User: My target is a DUF6922 domain-containing protein. Where does the minibinder sit on it?

Target: MVLAQRNSTSSPDADPNPHWPKRQESNIIGSMENKKPSLEKLKKLFWSANFEKLDIVKDKAYIIHQTLAFGTLSDIKLLFNIYSPEEVRHIFLKQPQPLYSPPGLNFLQKYILQIEDARLSKERYIKNVFGPITRP

Starting binder: SPEDIAEYIVDYQEAFGRKEAVKFAKEQYGLSEKEVDRILKNNSPEEAKEKLVEYIKKFEAQQ

Computed backbone of the complex, before any changes:
Amino acid sequence: MVLAQRNSTSSPDADPNPHWPKRQESNIIGSMENKKPSLEKLKKLFWSANFEKLDIVKDKAYIIHQTLAFGTLSDIKLLFNIYSPEEVRHIFLKQPQPLYSPPGLNFLQKYILQIEDARLSKERYIKNVFGPITRP
Amino acid sequence: SPEDIAEYIVDYQEAFGRKEAVKFAKEQYGLSEKEVDRILKNNSPEEAKEKLVEYIKKFEAQQ
């Protein structure tokens, strides 16, 4: 059994907001029935996908990024019923996508994902208004 | 601290809009929706943060 890190206390590395319930780390098989209702509630965020063919395992990066980039706080809470915080952080960092506004990214970094500035190349996440962001 | 709470509320507004941030402030910290809305509506993010700190300190002193 693998347990997720606790995040329910108003604690040392985050604002004292206990907004996110603690979540036991779930494996794919043992949590499938718990994930379906949450995925269905997020369906509105997957507008370009065929929802009936959407796969929690194969489409993990798509589901995570669509929800983080375009979801409300309530939608993001539902995402954590599907994936552990560690999984979400890992995919977010490993597979950056240029979908985010600067304020949305800031909020996610500080309060949702709790990623240090040194670990985050923000330019890889920001929506391109005039073209690709280039490194100096 | 009042500074952390104010920053969170302002960052919340920037990410999700003023209506959601006002609701968040009330639900999470018990702050007056009217006062938070007035501060967020009438000020830049930096000024709103400063004014929220002042308001939160007064609010906490009255509790």
């Amino acid at each position: 059994m693998v347990l997720a890190q606790r995040n329910s206390t108003s604690s040392p590395d985050a604002d004292p907001n206990p907004h996110w319930p603690k979540r036991q780390e779930s494996n794919i098989i043992g949590s499938m029935e718990n994930k379906k209702p949450s995925l269905e509630k997020l369906k509105k965020l997957f507008w370009s996908a065929n929802f009936e063919k959407l796969d929690i395992v194969k489409d993990k990066a798509y589901i995570i990024h669509q929800t983080l980039a375009f979801g409300t706080l309530s939608d993001i809470k539902l995402l954590f019923n599907i994936y552990s915080p560690e999984e979400v952080r890992h995919i977010f960092l490993k597979q950056p996508q240029p979908l985010y506004s600067p304020p949305g990214l800031n909020f996610l970094q500080k309060y949702i994902l709790q990623i240090e500035d040194a670990r985050l190349s923000k330019e890889r996440y920001i929506k391109n208004v005039f073209g690709p962001i280039t490194r100096p | 601290s009042p500074e952390d709470i104010a920053e969170y509320i302002v960052d919340y507004q920037e990410a999700f809009g003023r209506k959601e941030a006002v609701k968040f402030a009330k639900e999470q910290y018990g702050l007056s929706e009217k006062e938070v809305d007035r501060i967020l509506k009438n000020n830049s993010p930096e000024e709103a943060k400063e004014k929220l700190v002042e308001y939160i300190k007064k609010f906490e002193a009255q509790q």

Advisor: The site includes the target's helical residues Leu73, Phe107, Lys110 and Tyr111, along with loops around His19 and Thr72. The binder meets it mainly through its first helix. All structures and effects described here are computed predictions about the interface, not measurements. Each step is compared with the reference, the best design so far.

User: In that helix, binder Tyr8 touches target Asn17, Phe107 and Tyr111; Tyr12 touches Leu73 and Phe107; and Phe16 touches Thr72 and Phe107. What if we mutate tyrosine 8 to alanine, tyrosine 12 to valine and phenylalanine 16 to methionine?

Advisor: Predicted affinity increases, and this becomes the reference. The binder shifts, setting Ala8 against target Tyr111, Val12 against Phe107, and Met16 against Leu73 and Phe107. Binder Glu20 gains contact with target Thr72 and a hydrogen bond to the Leu73 backbone. Smaller side chains may let the helix settle better, though no single mutation can be credited.

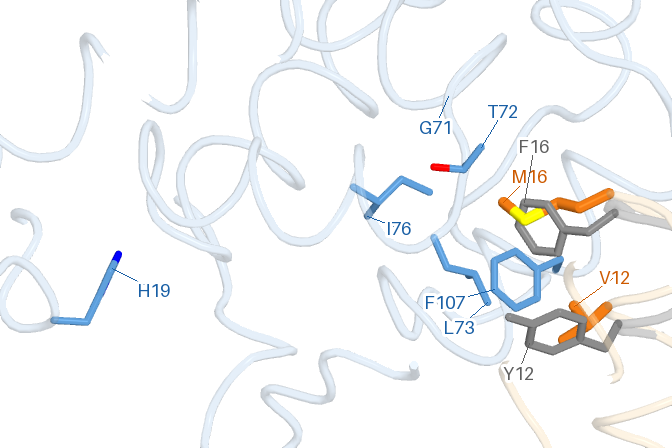
Phenylalanine 16 to methionine and tyrosine 12 to valine near target Leu73 and Phe107, with old side chains gray, new ones orange and target residues blue. Here and below, any dashes link polar atoms that lie close in one sampled model; the text counts only contacts that most of the models share.

User: Binder Asp11 forms a salt bridge with target Lys110 and both touches and hydrogen-bonds to Tyr111. What about aspartate 11 to serine?

Advisor: It is predicted to be very harmful. The pose changes, and Ser11 still touches Tyr111 but makes neither polar link. Serine probably lacks the necessary charge and reach.

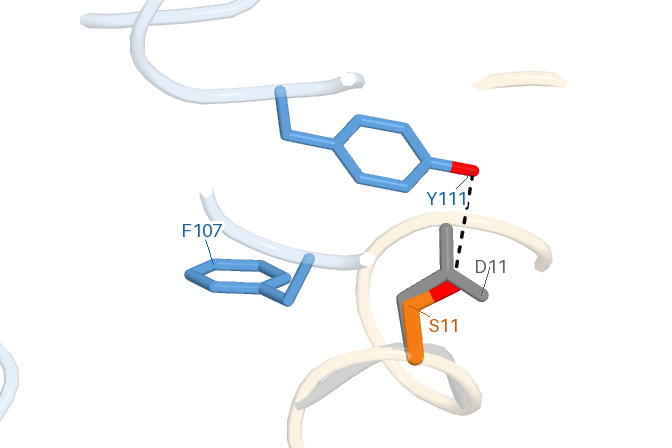
Aspartate 11 to serine near target Phe107 and Tyr111, with the old binder laid onto the new pose.

User: Binder Glu7 also pairs with target Lys110. How does glutamate 7 to phenylalanine fare?

Advisor: Predicted affinity decreases. The ring only grazes target Tyr111, which seems poor compensation for a lost salt bridge.

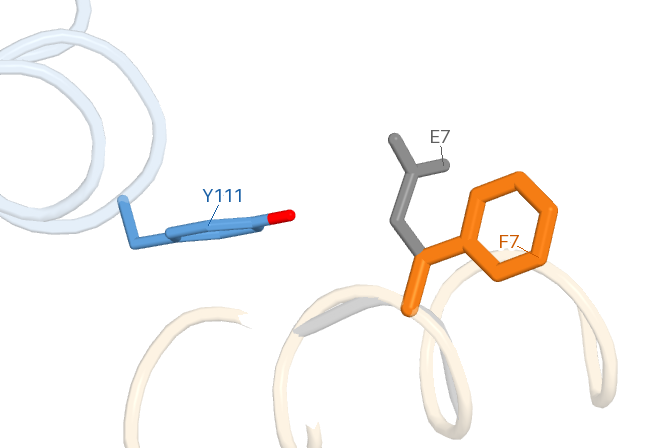
Glutamate 7 to phenylalanine near target Tyr111, with the old binder laid onto the new pose.

User: Back at binder Asp11, the partner of target Lys110 and Tyr111, what does aspartate 11 to tyrosine do?

Advisor: This mutation is predicted to impair binding severely. The binder cannot be placed reliably, so its new contacts are unknown. As with serine, losing the negative charge is a plausible cause.

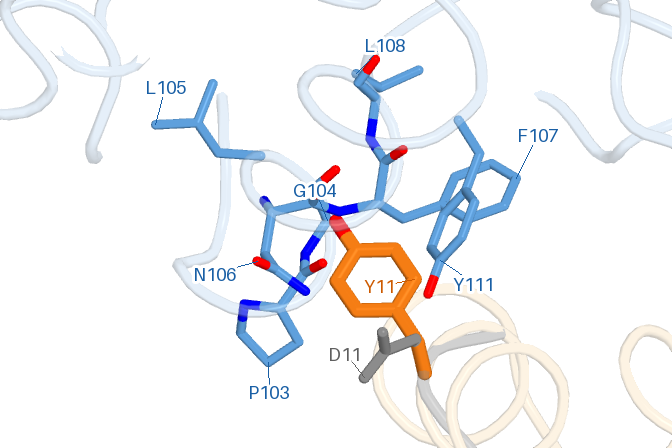
Aspartate 11 to tyrosine, overlaid on the reference pose near target Phe107 and Tyr111.

User: And glutamate 7 to tyrosine, replacing the binder's other bridge to target Lys110?

Advisor: Predicted affinity decreases sharply. Like phenylalanine, Tyr7 hardly reaches target Tyr111, again suggesting that the charge matters. The contacts don't explain why tyrosine costs more.

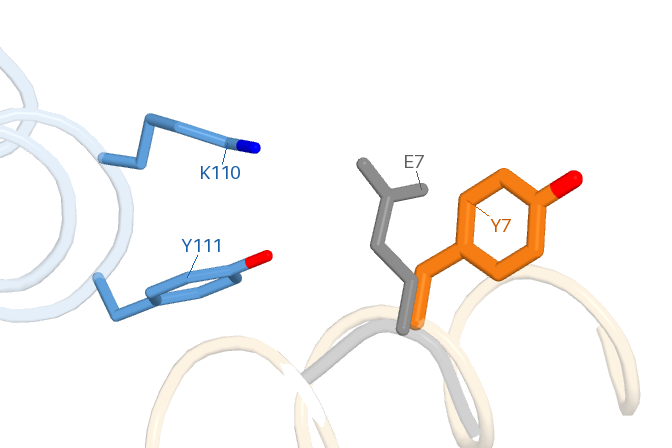
Glutamate 7 to tyrosine beside target Lys110 and Tyr111.

User: Binder Val12 rests on target Phe107. What happens with valine 12 to tryptophan?

Advisor: The step is predicted to be very harmful, and no dependable pose emerges. The large double ring may not fit where the helix lies against Phe107.

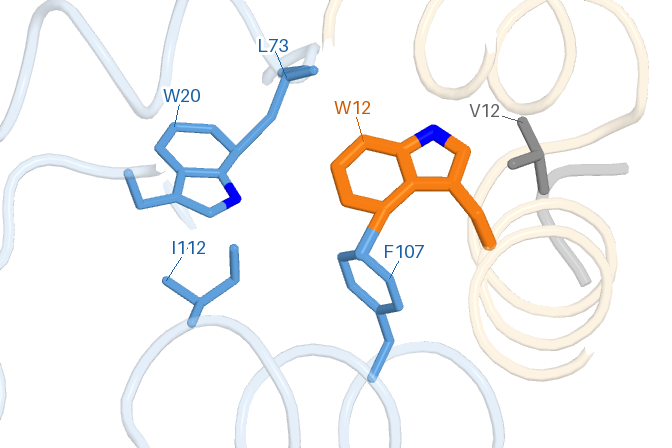
Valine 12 to tryptophan among target Trp20, Leu73, Phe107 and Ile112.

User: Binder Ala8 touches target Tyr111, Asp11 links to Lys110 and Tyr111, and Met16 meets Leu73 and Phe107. Suppose we combine alanine 8 to isoleucine, aspartate 11 to tryptophan and methionine 16 to tryptophan?

Advisor: Together they are predicted to impair binding greatly, leaving the binder's placement uncertain. Added bulk and the missing acid could both contribute, but this step cannot separate them.

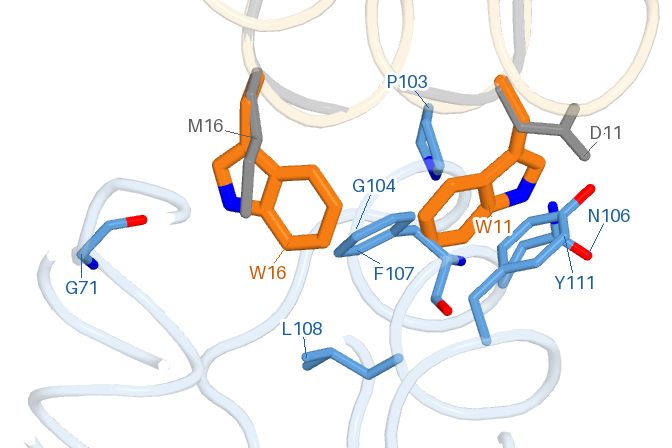
Methionine 16 to tryptophan and aspartate 11 to tryptophan, overlaid on the reference pose near target Phe107 and Tyr111.

User: In the binder's second helix, Glu27 only brushes target Lys77. What about glutamate 27 to isoleucine?

Advisor: There is a large decrease in predicted affinity, with no trustworthy pose. So faint a contact doesn't explain that, although longer-range attraction between the acid and the lysine might matter.

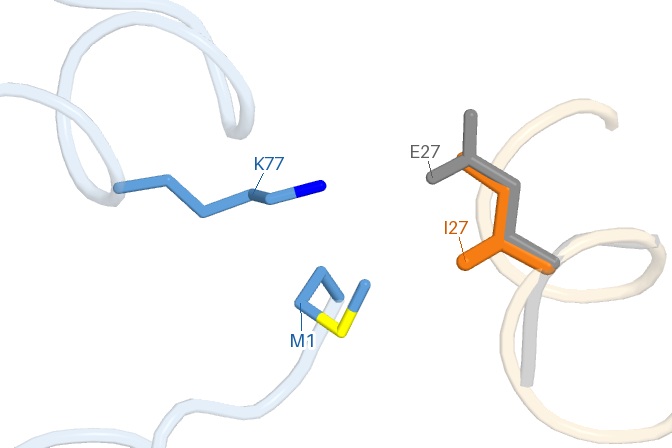
Glutamate 27 to isoleucine, overlaid on the reference pose near target Met1 and Lys77.

User: Binder Ala8 lies against target Tyr111. How does alanine 8 to tryptophan do?

Advisor: It is predicted to be highly harmful, and the arrangement of the complex becomes unclear. The starting design accommodates tyrosine here, but the shifted helix may leave less room.

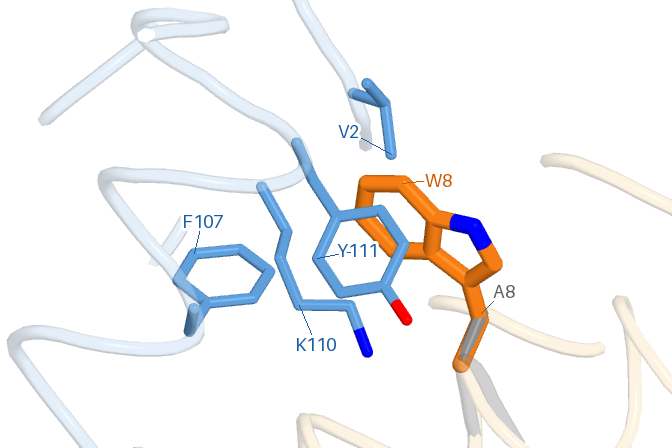
Alanine 8 to tryptophan, overlaid on the reference pose near target Phe107, Lys110 and Tyr111.

User: Binder Phe24, in the second helix, contacts target Leu73. What about phenylalanine 24 to tryptophan?

Advisor: Predicted affinity increases greatly, so Trp24 is carried forward in the new reference. The binder repositions, and Trp24 keeps Leu73 while also reaching target Phe107, Tyr111 and Ile112. Its larger ring probably fills a hydrophobic space that phenylalanine only partly covers, burying more nonpolar surface and tying two parts of the site together.

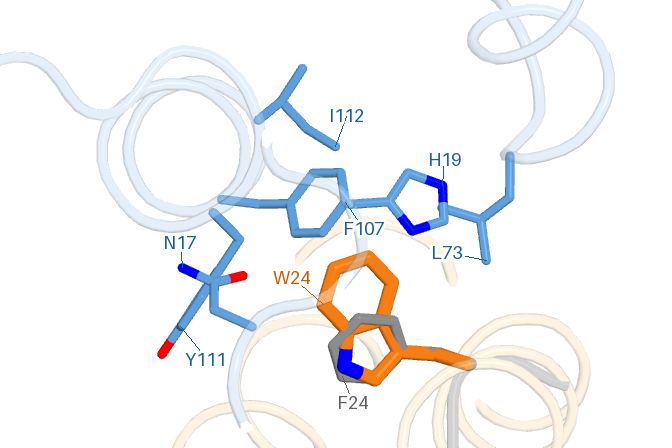
Phenylalanine 24 to tryptophan among target Leu73, Phe107, Tyr111 and Ile112, with the old binder laid onto the new pose.

User: Now binder Ala15 touches target Pro103 and Phe107, Met16 touches Thr72, Leu73 and Phe107, and Gln28 touches Pro18. What follows from alanine 15 to leucine, methionine 16 to alanine and glutamine 28 to tyrosine?

Advisor: The combination is predicted to impair binding severely and gives no reliable pose. Leucine may crowd the target while alanine gives up methionine's packing, but their shares, and tyrosine's, are unknown.

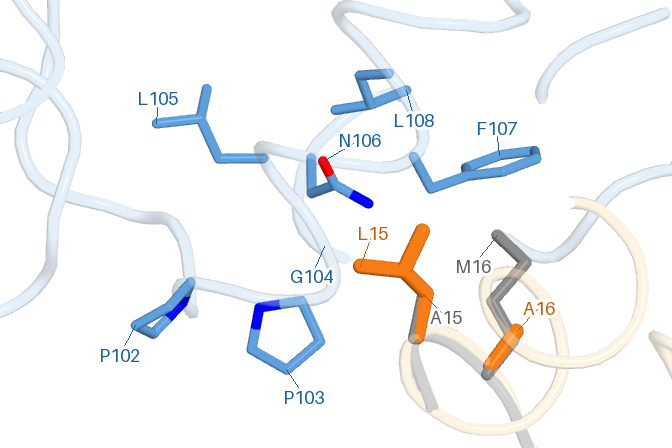
Alanine 15 to leucine and methionine 16 to alanine, overlaid on the reference pose near target Pro103 and Phe107.

User: What about glutamine 28 to leucine alone, where the binder meets target Pro18?

Advisor: That is predicted to be harmful. The binder moves, and Leu28 leaves Pro18 and just skims target His19. Glutamine's longer, polar side chain may suit this loop better.

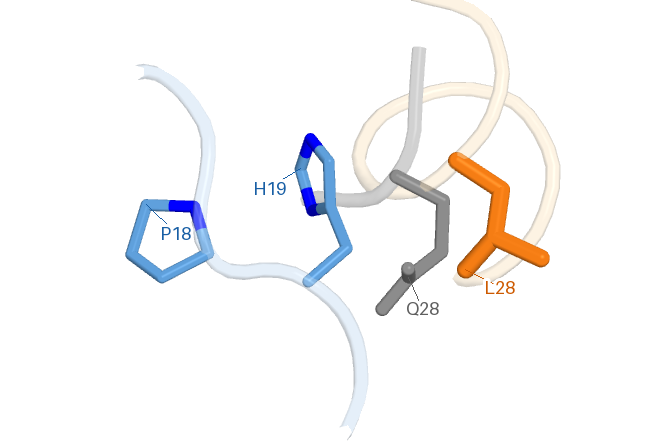
Glutamine 28 to leucine beside target Pro18 and His19.

User: And alanine 15 to threonine, where the binder lies against target Pro103 and Phe107?

Advisor: Predicted affinity decreases steeply, and the new contacts cannot be assigned with confidence. The space may be too tight for a branched side chain, and threonine also favors helices less than alanine does.

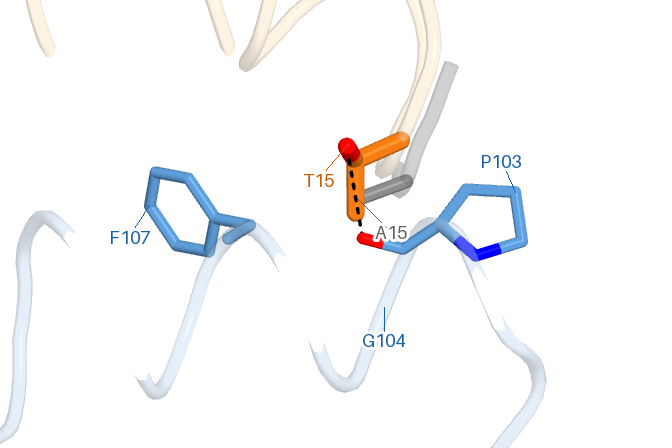
Alanine 15 to threonine beside target Pro103, Gly104 and Phe107.

User: Binder Ala8 still touches target Tyr111. What does alanine 8 to isoleucine do by itself?

Advisor: It is predicted to be very harmful. Ile8 keeps Tyr111 and even adds target Pro16, so the contacts alone don't explain the loss. Its branched shape might fit awkwardly against the target.

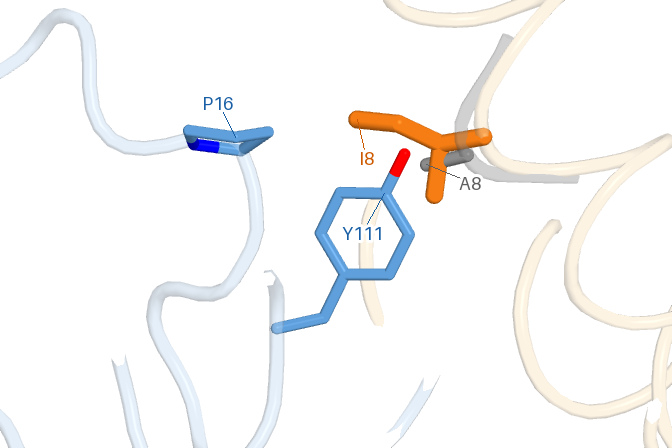
Alanine 8 to isoleucine beside target Pro16 and Tyr111.

User: Binder Asp11 engages target Lys110 and Tyr111, while Met16 and Trp24 cover the patch around Leu73 and Phe107. What about aspartate 11 to alanine, methionine 16 to glutamate and tryptophan 24 to phenylalanine?

Advisor: This step is predicted to impair binding greatly, with no clear placement for the binder. It removes a salt bridge, puts a charge by a nonpolar patch and undoes the tryptophan gain; any of these could contribute.

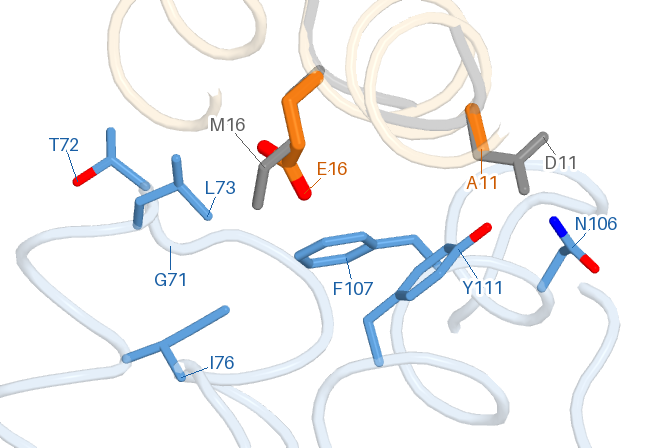
Methionine 16 to glutamate and aspartate 11 to alanine, overlaid on the reference pose near target Leu73, Phe107 and Tyr111.

User: Binder Ala8 meets target Tyr111, Val12 meets Phe107, and Glu27 now forms a salt bridge with Lys77. How about alanine 8 to serine, valine 12 to leucine and glutamate 27 to arginine?

Advisor: Predicted affinity decreases a great deal. Ser8 and Leu12 keep those partners, but Arg27 loses the bridge and scarcely reaches target Ser74. In the altered pose, binder Glu14 gains target Pro103, while binder Met16, Glu20 and Trp24 lose their packing against target Phe107, Leu73 and Ile112, respectively. Repulsion from Lys77 could be responsible, though the charge reversal is not isolated.

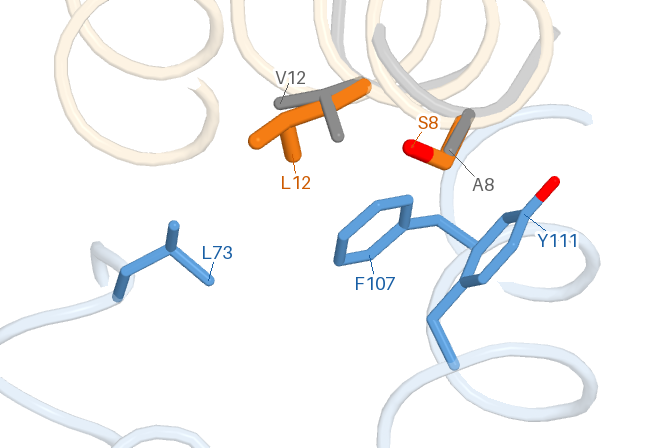
Valine 12 to leucine and alanine 8 to serine near target Leu73, Phe107 and Tyr111.

User: Binder Trp24 touches target Leu73, Phe107, Tyr111 and Ile112. What does tryptophan 24 to aspartate do?

Advisor: It is predicted to be strongly harmful. The binder shifts, Asp24 retains only Leu73, and binder Met16 loses target Thr72. A short, charged side chain probably cannot fill this hydrophobic space and is costly to bury.

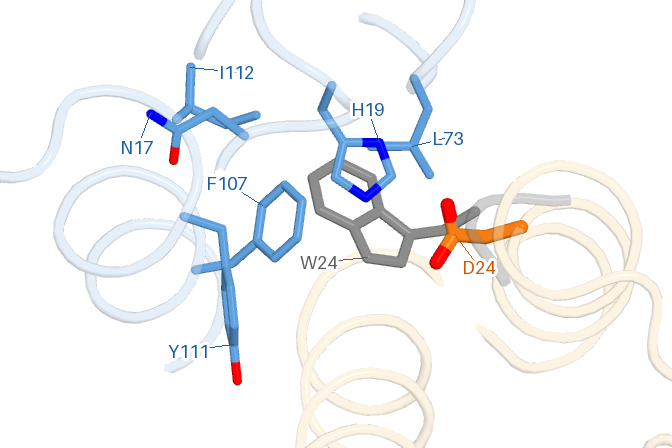
Tryptophan 24 to aspartate among target Leu73, Phe107, Tyr111 and Ile112.

User: Which design comes out best?

Advisor: It is the reference carrying tyrosine 8 to alanine, tyrosine 12 to valine, phenylalanine 16 to methionine and phenylalanine 24 to tryptophan. Its predicted affinity is far above the starting binder's, and its interface is modelled with confidence.

Final binder: SPEDIAEAIVDVQEAMGRKEAVKWAKEQYGLSEKEVDRILKNNSPEEAKEKLVEYIKKFEAQQ

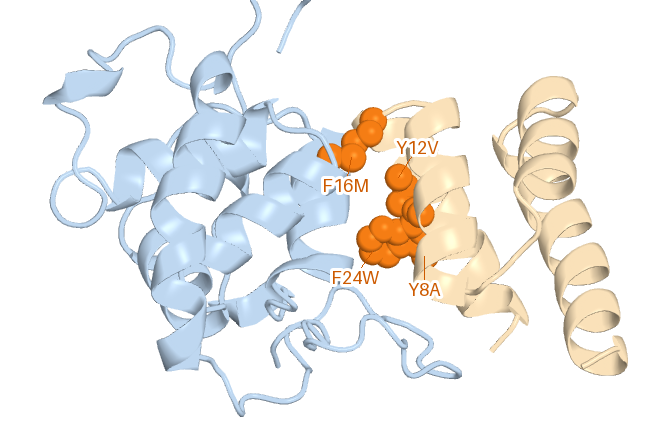
The whole final complex, with the target pale blue, the binder pale orange and side chains that differ from the start as orange spheres.

User: So what does this target want from a binder?

Advisor: The predictions favor a hydrophobic center flanked by acids. At the center, binder Trp24 spans target Leu73, Phe107, Tyr111 and Ile112, outperforming both phenylalanine and aspartate. Binder Ala8, Val12 and Ala15 supply small nonpolar side chains along target Tyr111, Phe107 and Pro103. The flexible binder Met16 covers target Thr72, Leu73 and Phe107, although it is never varied alone.

Around that center, the predictions favor acids at binder positions 7 and 11, facing target Lys110, and at 27, facing Lys77. Binder Gln28 is preferred to leucine beside target Pro18. Binder Glu20 and Tyr29 hydrogen-bond to the backbones of target Leu73 and Pro16, but their importance is untested.

The changes to avoid, by these predictions, are removing the lysine-facing acids, enlarging binder positions 8, 12 or 15, and putting a smaller or negatively charged side chain at 24.